Mutating a nanobody against a bacterial PqqD family protein

The target is a bacterial PqqD family protein, with this sequence: MTVMAQVEGLDINEVQDGYVVYQPSQDRVHYLNTTAAVIFEYCDGLQSADEIIAQVASAFDVPAERQGEIRQCLDNLVREGLVAPKA

The starting nanobody, numbered sequentially rather than by an antibody scheme, is: EVQLVESGGGLVQPGGSLTLSCAASGSVSSIEFYAWYRQAPGKKRELVAGITRSGSTVYMDSVKGRFTISRDNAKNSVYLQMNSLRAEDTAVYYCAALPSEDPDSTYWGQGTLVTVSS

Structure prediction before any mutation:
Amino acid sequence: MTVMAQVEGLDINEVQDGYVVYQPSQDRVHYLNTTAAVIFEYCDGLQSADEIIAQVASAFDVPAERQGEIRQCLDNLVREGLVAPKA
Amino acid sequence: EVQLVESGGGLVQPGGSLTLSCAASGSVSSIEFYAWYRQAPGKKRELVAGITRSGSTVYMDSVKGRFTISRDNAKNSVYLQMNSLRAEDTAVYYCAALPSEDPDSTYWGQGTLVTVSS
Repeated sequence: MTVMAQVEGLDINEVQDGYVVYQPSQDRVHYLNTTAAVIFEYCDGLQSADEIIAQVASAFDVPAERQGEIRQCLDNLVREGLVAPKA
Repeated sequence: EVQLVESGGGLVQPGGSLTLSCAASGSVSSIEFYAWYRQAPGKKRELVAGITRSGSTVYMDSVKGRFTISRDNAKNSVYLQMNSLRAEDTAVYYCAALPSEDPDSTYWGQGTLVTVSS
């Protein structure tokens, strides 16, 4: 079972409408807006990508035709090195 | 490509004030997010303050009420007003910028040294 977890070693600071995340290994700063911040919080190392998408969709009443936006955001977090799949 | 140039650092007594400036140049049409980070010797680089294009701000707890971040979009510049300075504020201060058209890139300035010493 593959679960999604926030990458270790990130400098994470909560802001009014999201997060500012500093990635020291790459000297990169990321600003996560409200949507990305919520998805990022669900990446707790205990849930699969499909479970996270379903949880976010249910919590925010996201219709089925828009749930691909949640998956795309999660995929972006992985591509940026902020979230990683774990076995 | 974006270049950032910080200025305004220096030596100041405790309780004093400094204004840091950071000017962005190069292929800049829009900066989504500016931040000031600082790094003291032997410490990790840490966020001091940030400001979005819409003007929303964030501050680390230890600087709230003493530091104010602001930006001038017409000049592609960000500022940090530092008041009531303390010895623990001593660090190299770095400007960071996240351009809207290249959101995977973070641009950093060279840093400006702030020393708070009695």

All structures and binding effects described here are computed predictions that only experiments could confirm.

The first design mutates the nanobody at Glu32→Asp in CDR1 and Asp104→Ser in CDR3. Glu32 has no stable target contact, while Asp104 lies near the like-charged target Glu80. The pair is predicted to be tolerated, without gain. Asp32 remains unengaged and Ser104 grazes target Arg28. The starting nanobody stays the working design, the base for further mutations until something outperforms it.

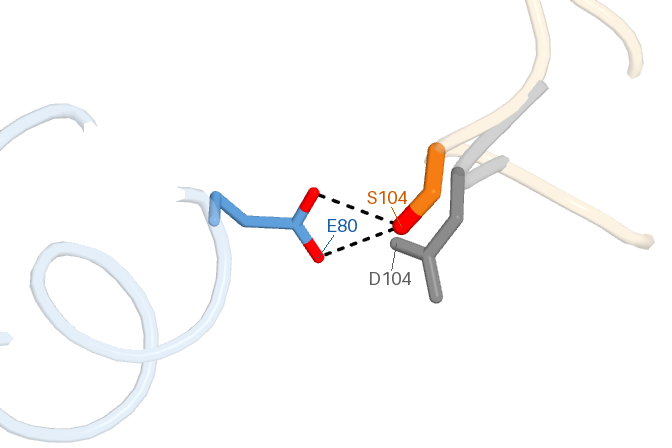
Asp104→Ser beside target Glu80, with the old side chain gray, the new one orange and the target blue. Here and below, any dashes link polar atoms that lie close in one sampled model; the text follows the consensus of the predictions, so the two can differ.

Next come Phe33→Ile in CDR1 and Leu98→Ile in CDR3. Phe33 rests against target Val20 and Tyr31, and Leu98 against target Val29 and His30, all strand residues. This design underperforms in silico. Ile33 keeps only Tyr31 and Ile98 only Val29, suggesting a loss of packing that a new hydrogen bond from binder Ser56 to the target's Gln16 backbone cannot offset.

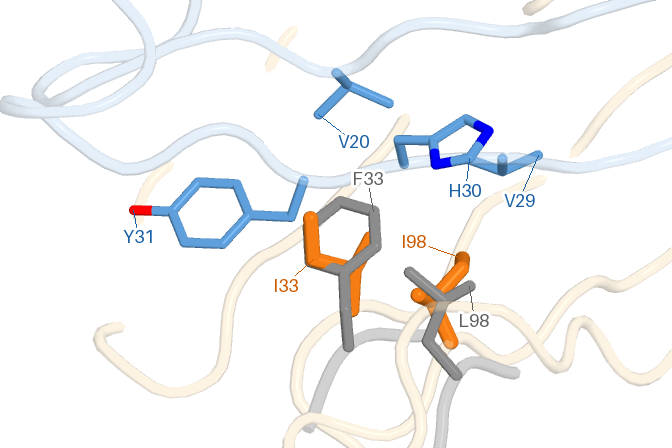
Leu98→Ile and Phe33→Ile with target Val20, Val29, His30 and Tyr31.

Leu98→Thr is paired with Thr106→Asn, also in CDR3. Thr106 touches target Arg28 and Val29 and hydrogen-bonds to the Val29 backbone. The mutations are expected to reduce affinity greatly. No reliable binding geometry emerges, but polar replacements may suit the nonpolar Val29 side chain poorly.

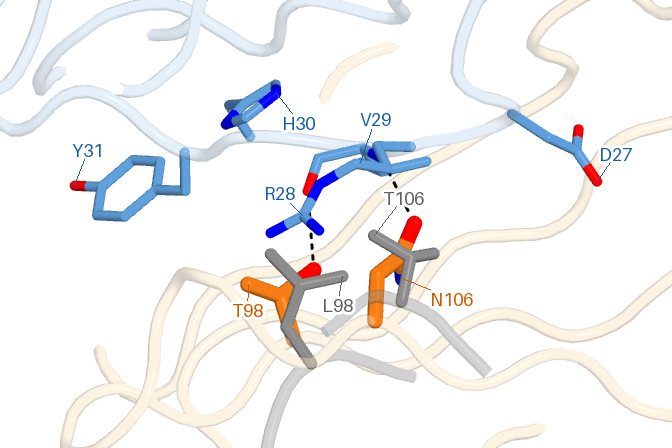
Thr106→Asn and Leu98→Thr with target Asp27 through Tyr31.

Val58→Met lengthens a CDR2 residue that touches target Val15, while Thr106→Leu replaces the threonine at target Val29. The result is far inferior by the score, and its placement is uncertain. Leucine has no hydroxyl for hydrogen bonding and methionine needs more room, so either could contribute.

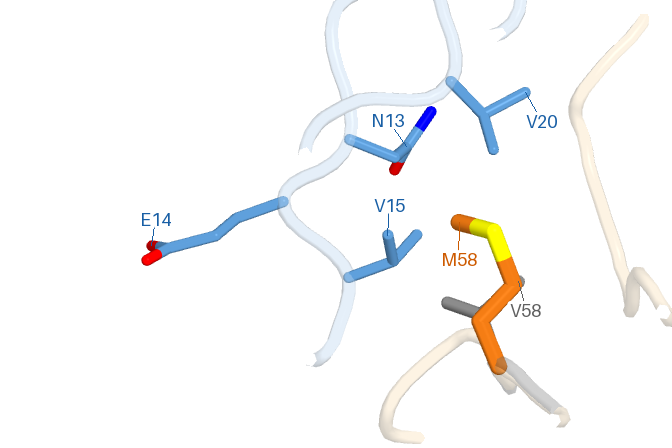
Val58→Met, overlaid on the earlier pose, with target Asn13, Glu14, Val15 and Val20.

Phe33→Trp and the CDR2 mutation Thr52→Val alter two neighbors of target Tyr31. Together they are predicted to be damaging. The new contacts cannot be trusted, though a bulkier ring or a missing hydroxyl might disturb the fit around that tyrosine.

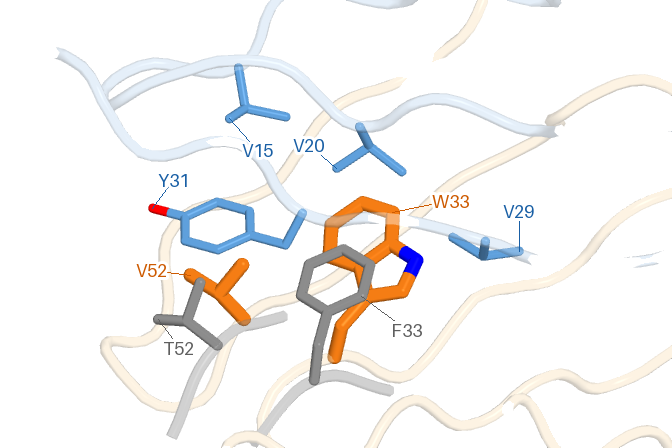
Phe33→Trp and Thr52→Val with target Val15, Val20, Val29 and Tyr31.

Val58→Trp and Thr106→Ile revisit the contacts with target Val15 and Val29. This design underperforms badly in silico and finds no dependable pose. Isoleucine keeps threonine's branching but not its polarity, and tryptophan may be too large for valine's place.

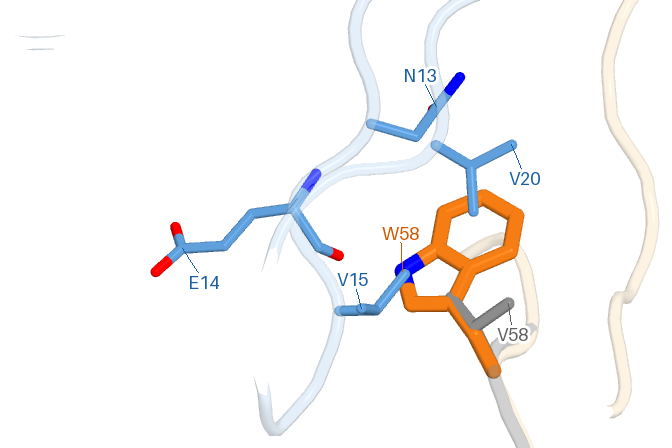
Val58→Trp, overlaid on the earlier pose, with target Asn13, Glu14, Val15 and Val20.

Another design combines Thr52→Glu, beside target Tyr31, with Leu98→Phe, beside target Val29 and His30. A large reduction in affinity is expected. With the complex unresolved, the cost of burying a charge or accommodating a rigid ring is only a possible explanation.

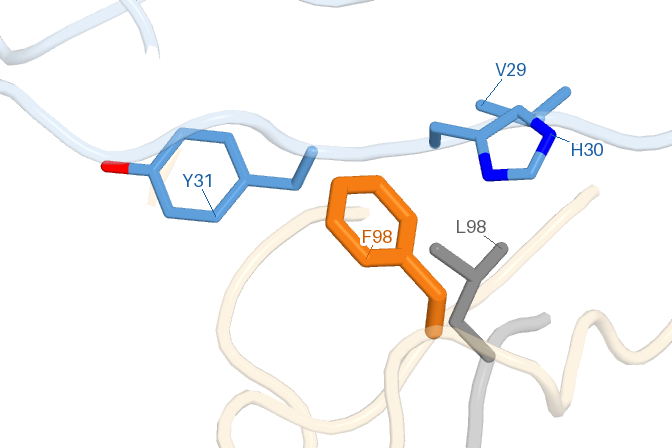
Leu98→Phe with target Val29, His30 and Tyr31.

Phe33→Ile returns with Asp104→Leu, removing the ring at target Val20 and Tyr31 and the acid near target Glu80. The combination is predicted to be severely damaging, with no credible bound arrangement. Any relief of charge repulsion is apparently outweighed by losing the ring or adding the leucine.

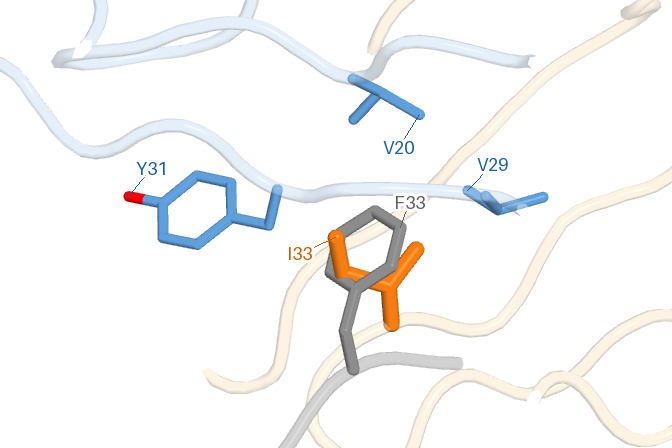
Phe33→Ile with target Val20, Val29 and Tyr31.

At the same sites, Phe33→Gln swaps the ring for an amide and Asp104→Lys reverses the charge near target Glu80. By the score, this is far inferior. The contacts are uncertain; lysine could in principle attract Glu80, but glutamine is probably a poor substitute for a broad hydrophobic surface.

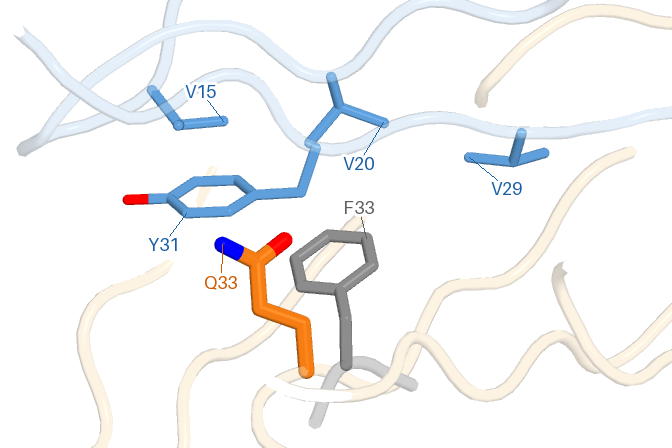
Phe33→Gln with target Val15, Val20, Val29 and Tyr31.

Thr52→Gln and Leu98→Tyr enlarge the residues facing target Tyr31 and target Val29 and His30, respectively. They are expected to reduce affinity sharply, and the nanobody cannot be placed reliably. As with the earlier glutamate and phenylalanine pair, crowding is plausible.

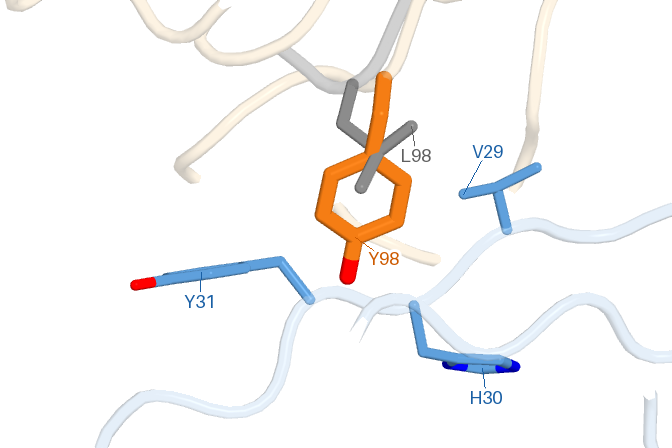
Leu98→Tyr with target Val29, His30 and Tyr31.

Leu98→Ile, at target Val29 and His30, is now combined with Asp104→Ser, near target Glu80. This design outperforms the working design in silico and replaces it. Ile98 retains both contacts, Ser104 brushes target Arg28 and Glu80, and binder Phe33 also reaches Val29. Closer packing and less repulsion may work together, since neither mutation brought a gain with its earlier partner.

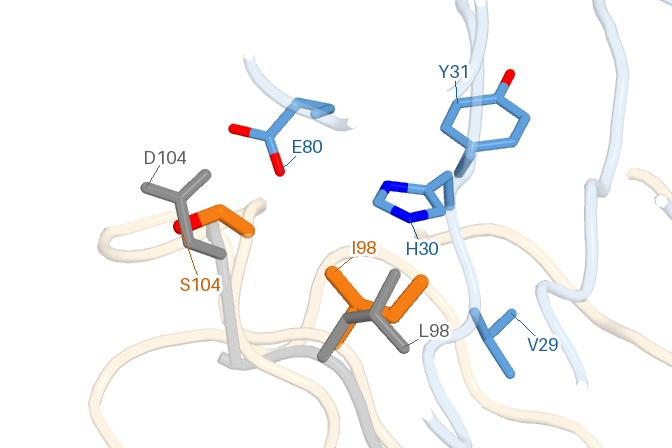
Leu98→Ile and Asp104→Ser with target Val29, His30, Tyr31 and Glu80.

On this new background, Phe33→Tyr adds a hydroxyl to the ring touching target Val20, Val29 and Tyr31, and Ile98→Val shortens the residue at target Val29 and His30. The pair is predicted to be damaging. Tyr33 loses Tyr31 and Val98 loses His30. Binder Glu32 now meets Tyr31 and binder Ser56 hydrogen-bonds to the target's Gln16 backbone, apparently without making up the difference.

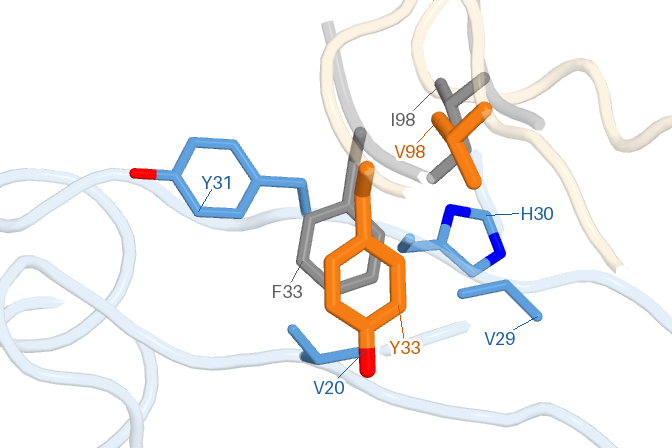
Phe33→Tyr and Ile98→Val with target Val20, Val29, His30 and Tyr31.

Ser54→Gly and Ser56→Val change CDR2 serines that skim target Asp17 and, for Ser56, Gln16. The design is comparable by the score and is not kept. Neither new residue holds a stable contact, which suggests that these peripheral touches contribute little.

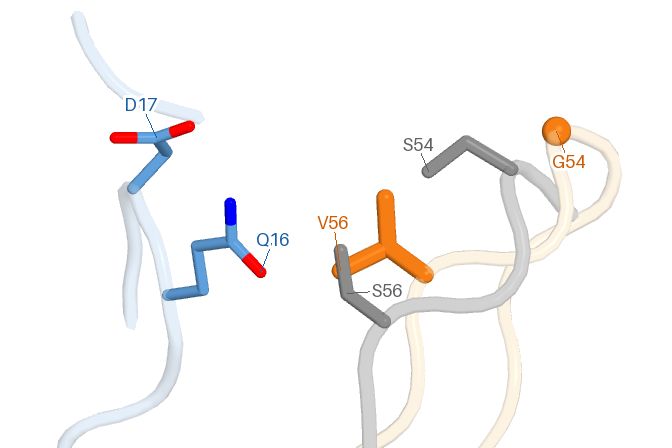
Ser56→Val and Ser54→Gly with target Gln16 and Asp17.

Glu32→Asp shortens a residue just reaching target Tyr31, while Phe33→Arg replaces the ring on target Val20, Val29 and Tyr31. Affinity is expected to fall steeply. No trustworthy pose results, but a charged side chain seems ill suited to a patch built from valines and an aromatic ring.

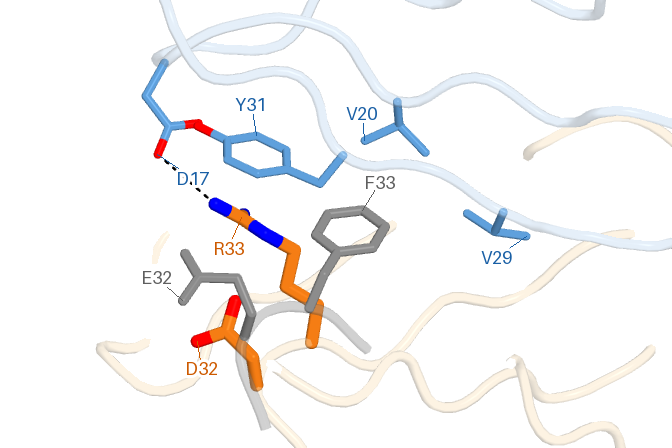
Phe33→Arg and Glu32→Asp with target Asp17, Val20, Val29 and Tyr31.

Thr52→Ser removes a methyl group beside target Tyr31, and Ile98→Tyr introduces a ring at target Val29 and His30. In silico, the design underperforms by a wide margin, leaving its geometry unclear. Aromatic residues at position 98 have fared poorly each time, though always alongside a mutation at 52, so the causes cannot be separated.

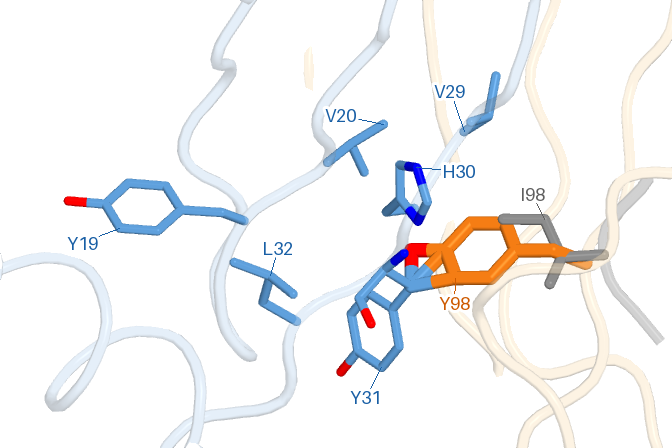
Ile98→Tyr with target Tyr19, Val20 and Val29 through Leu32.

Ser54→Gly, near target Asp17, is joined by Ser104→Asp, which restores the acid where serine lightly touches target Arg28 and Glu80. This is inferior by the score. Gly54 has no lasting contact. Asp104 gains a backbone hydrogen bond to Arg28 and a salt bridge with target Arg79, yet again sits near Glu80. Because Ser54→Gly was tolerated earlier, that repulsion is the likelier cause: a new salt bridge need not be a net gain.

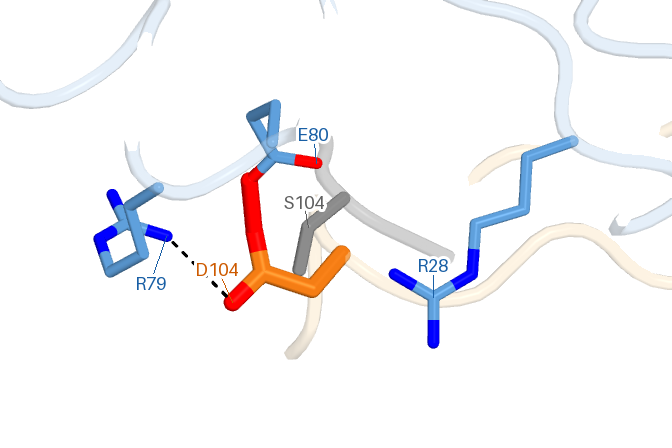
Ser104→Asp with target Arg28, Arg79 and Glu80.

Ser100→Gly and Asp102→Phe alter two CDR3 residues with no stable target contact. The pair is predicted to be highly advantageous, and both join the working design. Phe102 nestles among target His30, Leu32, Asn76, Leu77, Glu80 and Leu82, binder Pro103 now meets Asn76 and Glu80, and Gly100 grazes target Asn33. Binder Phe33, Ile98 and Thr106 give up contacts with target Val29, His30 and Arg28, respectively. Burying the ring in a leucine-rich site between strand and helix probably outweighs those losses, although glycine's flexibility may also help the loop fit.

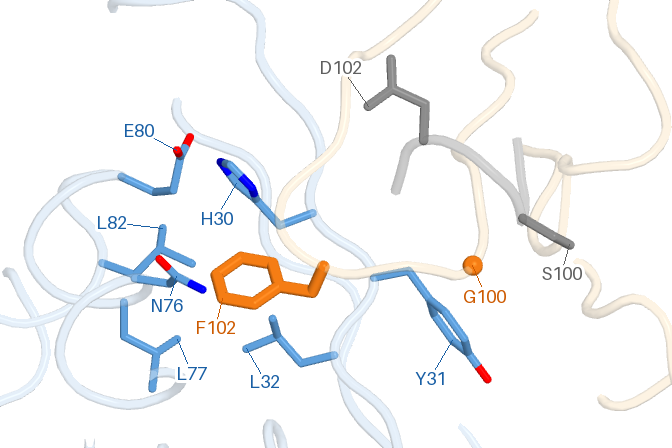
Asp102→Phe and Ser100→Gly, with the old binder overlaid on the new pose, near target His30, Leu32, Asn76, Leu77, Glu80 and Leu82.

Phe33→Arg and Phe102→Gly remove the ring at target Val20 and Tyr31 and the ring among the target's leucines. The design is far inferior by the score and has no convincing pose. This fits a role for the rings as hydrophobic anchors, without showing which matters more.

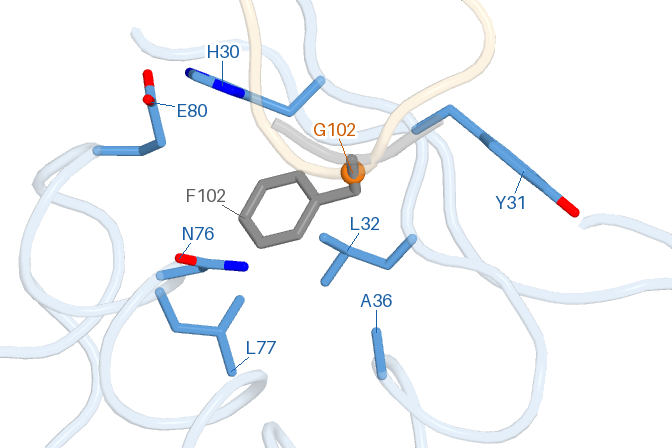
Phe102→Gly with target His30, Leu32, Ala36, Asn76, Leu77 and Glu80.

Phe33→Arg, at target Val20 and Tyr31, is also tried with Thr106→Ser, at target Val29. The mutations are expected to reduce affinity greatly. Arg33 forms a salt bridge with target Asp17 and both touches and hydrogen-bonds to Tyr31, but leaves Val20, while binder Thr52 loses Tyr31. Ser106 keeps its hold on Val29 and adds a backbone hydrogen bond, and binder Ser104 gains one to target His30. The added polar bonds seem unable to replace the lost nonpolar packing.

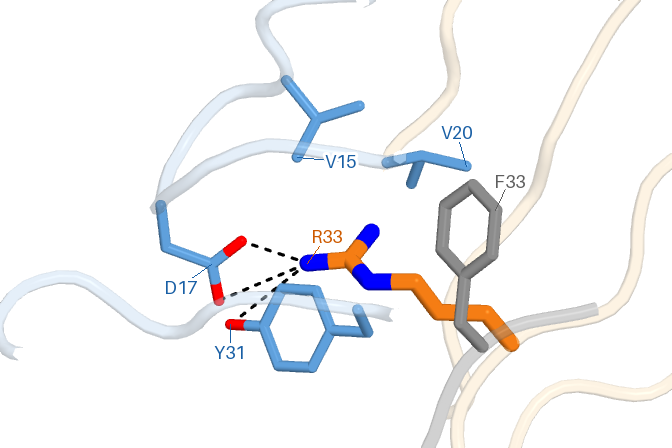
Phe33→Arg with target Val15, Asp17, Val20 and Tyr31.

The best design overall carries Leu98→Ile, Ser100→Gly, Asp102→Phe and Asp104→Ser. It far outperforms the starting nanobody in silico, with moderate confidence in its modelled interface. Its sequence is: EVQLVESGGGLVQPGGSLTLSCAASGSVSSIEFYAWYRQAPGKKRELVAGITRSGSTVYMDSVKGRFTISRDNAKNSVYLQMNSLRAEDTAVYYCAAIPGEFPSSTYWGQGTLVTVSS

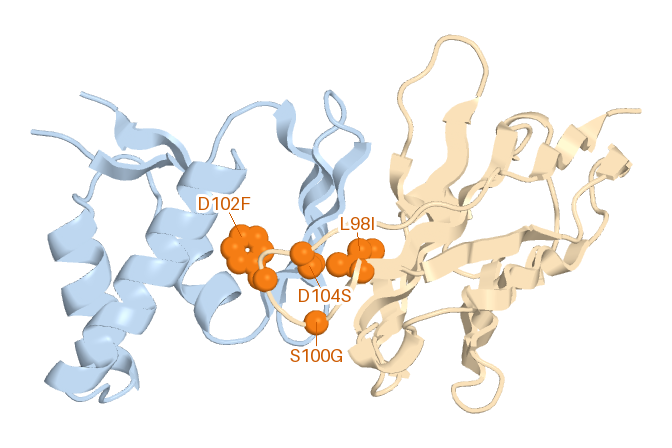
The final complex, with the target pale blue, the binder pale orange and the mutated side chains as orange spheres.

The predictions favor a binder that covers the target's strands with well-fitted hydrophobic side chains and extends CDR3 toward the neighboring helix. That means phenylalanine at binder position 33 for target Val20 and Tyr31, a medium-sized aliphatic residue such as isoleucine at 98 for target Val29, and phenylalanine at 102, accompanied by glycine at 100, for the site lined by target Leu32, Leu77 and Leu82. A small, neutral serine at 104 appears to suit the neighborhood of target Glu80.

The favored design also keeps binder Thr52 on target Tyr31, Val58 on target Val15, and Thr106 hydrogen-bonded to the target's Val29 backbone. Framework residues Tyr37, Arg45 and Trp108 gather around target Tyr22, and Leu47 meets target Asn13, though their importance is untested. The predictions argue against replacing Phe33, returning an acid to 104, putting rings at 98, enlarging 52 or 58, or making 106 purely hydrophobic. Because the mutations come in pairs, each of these cautions is an inference from combinations.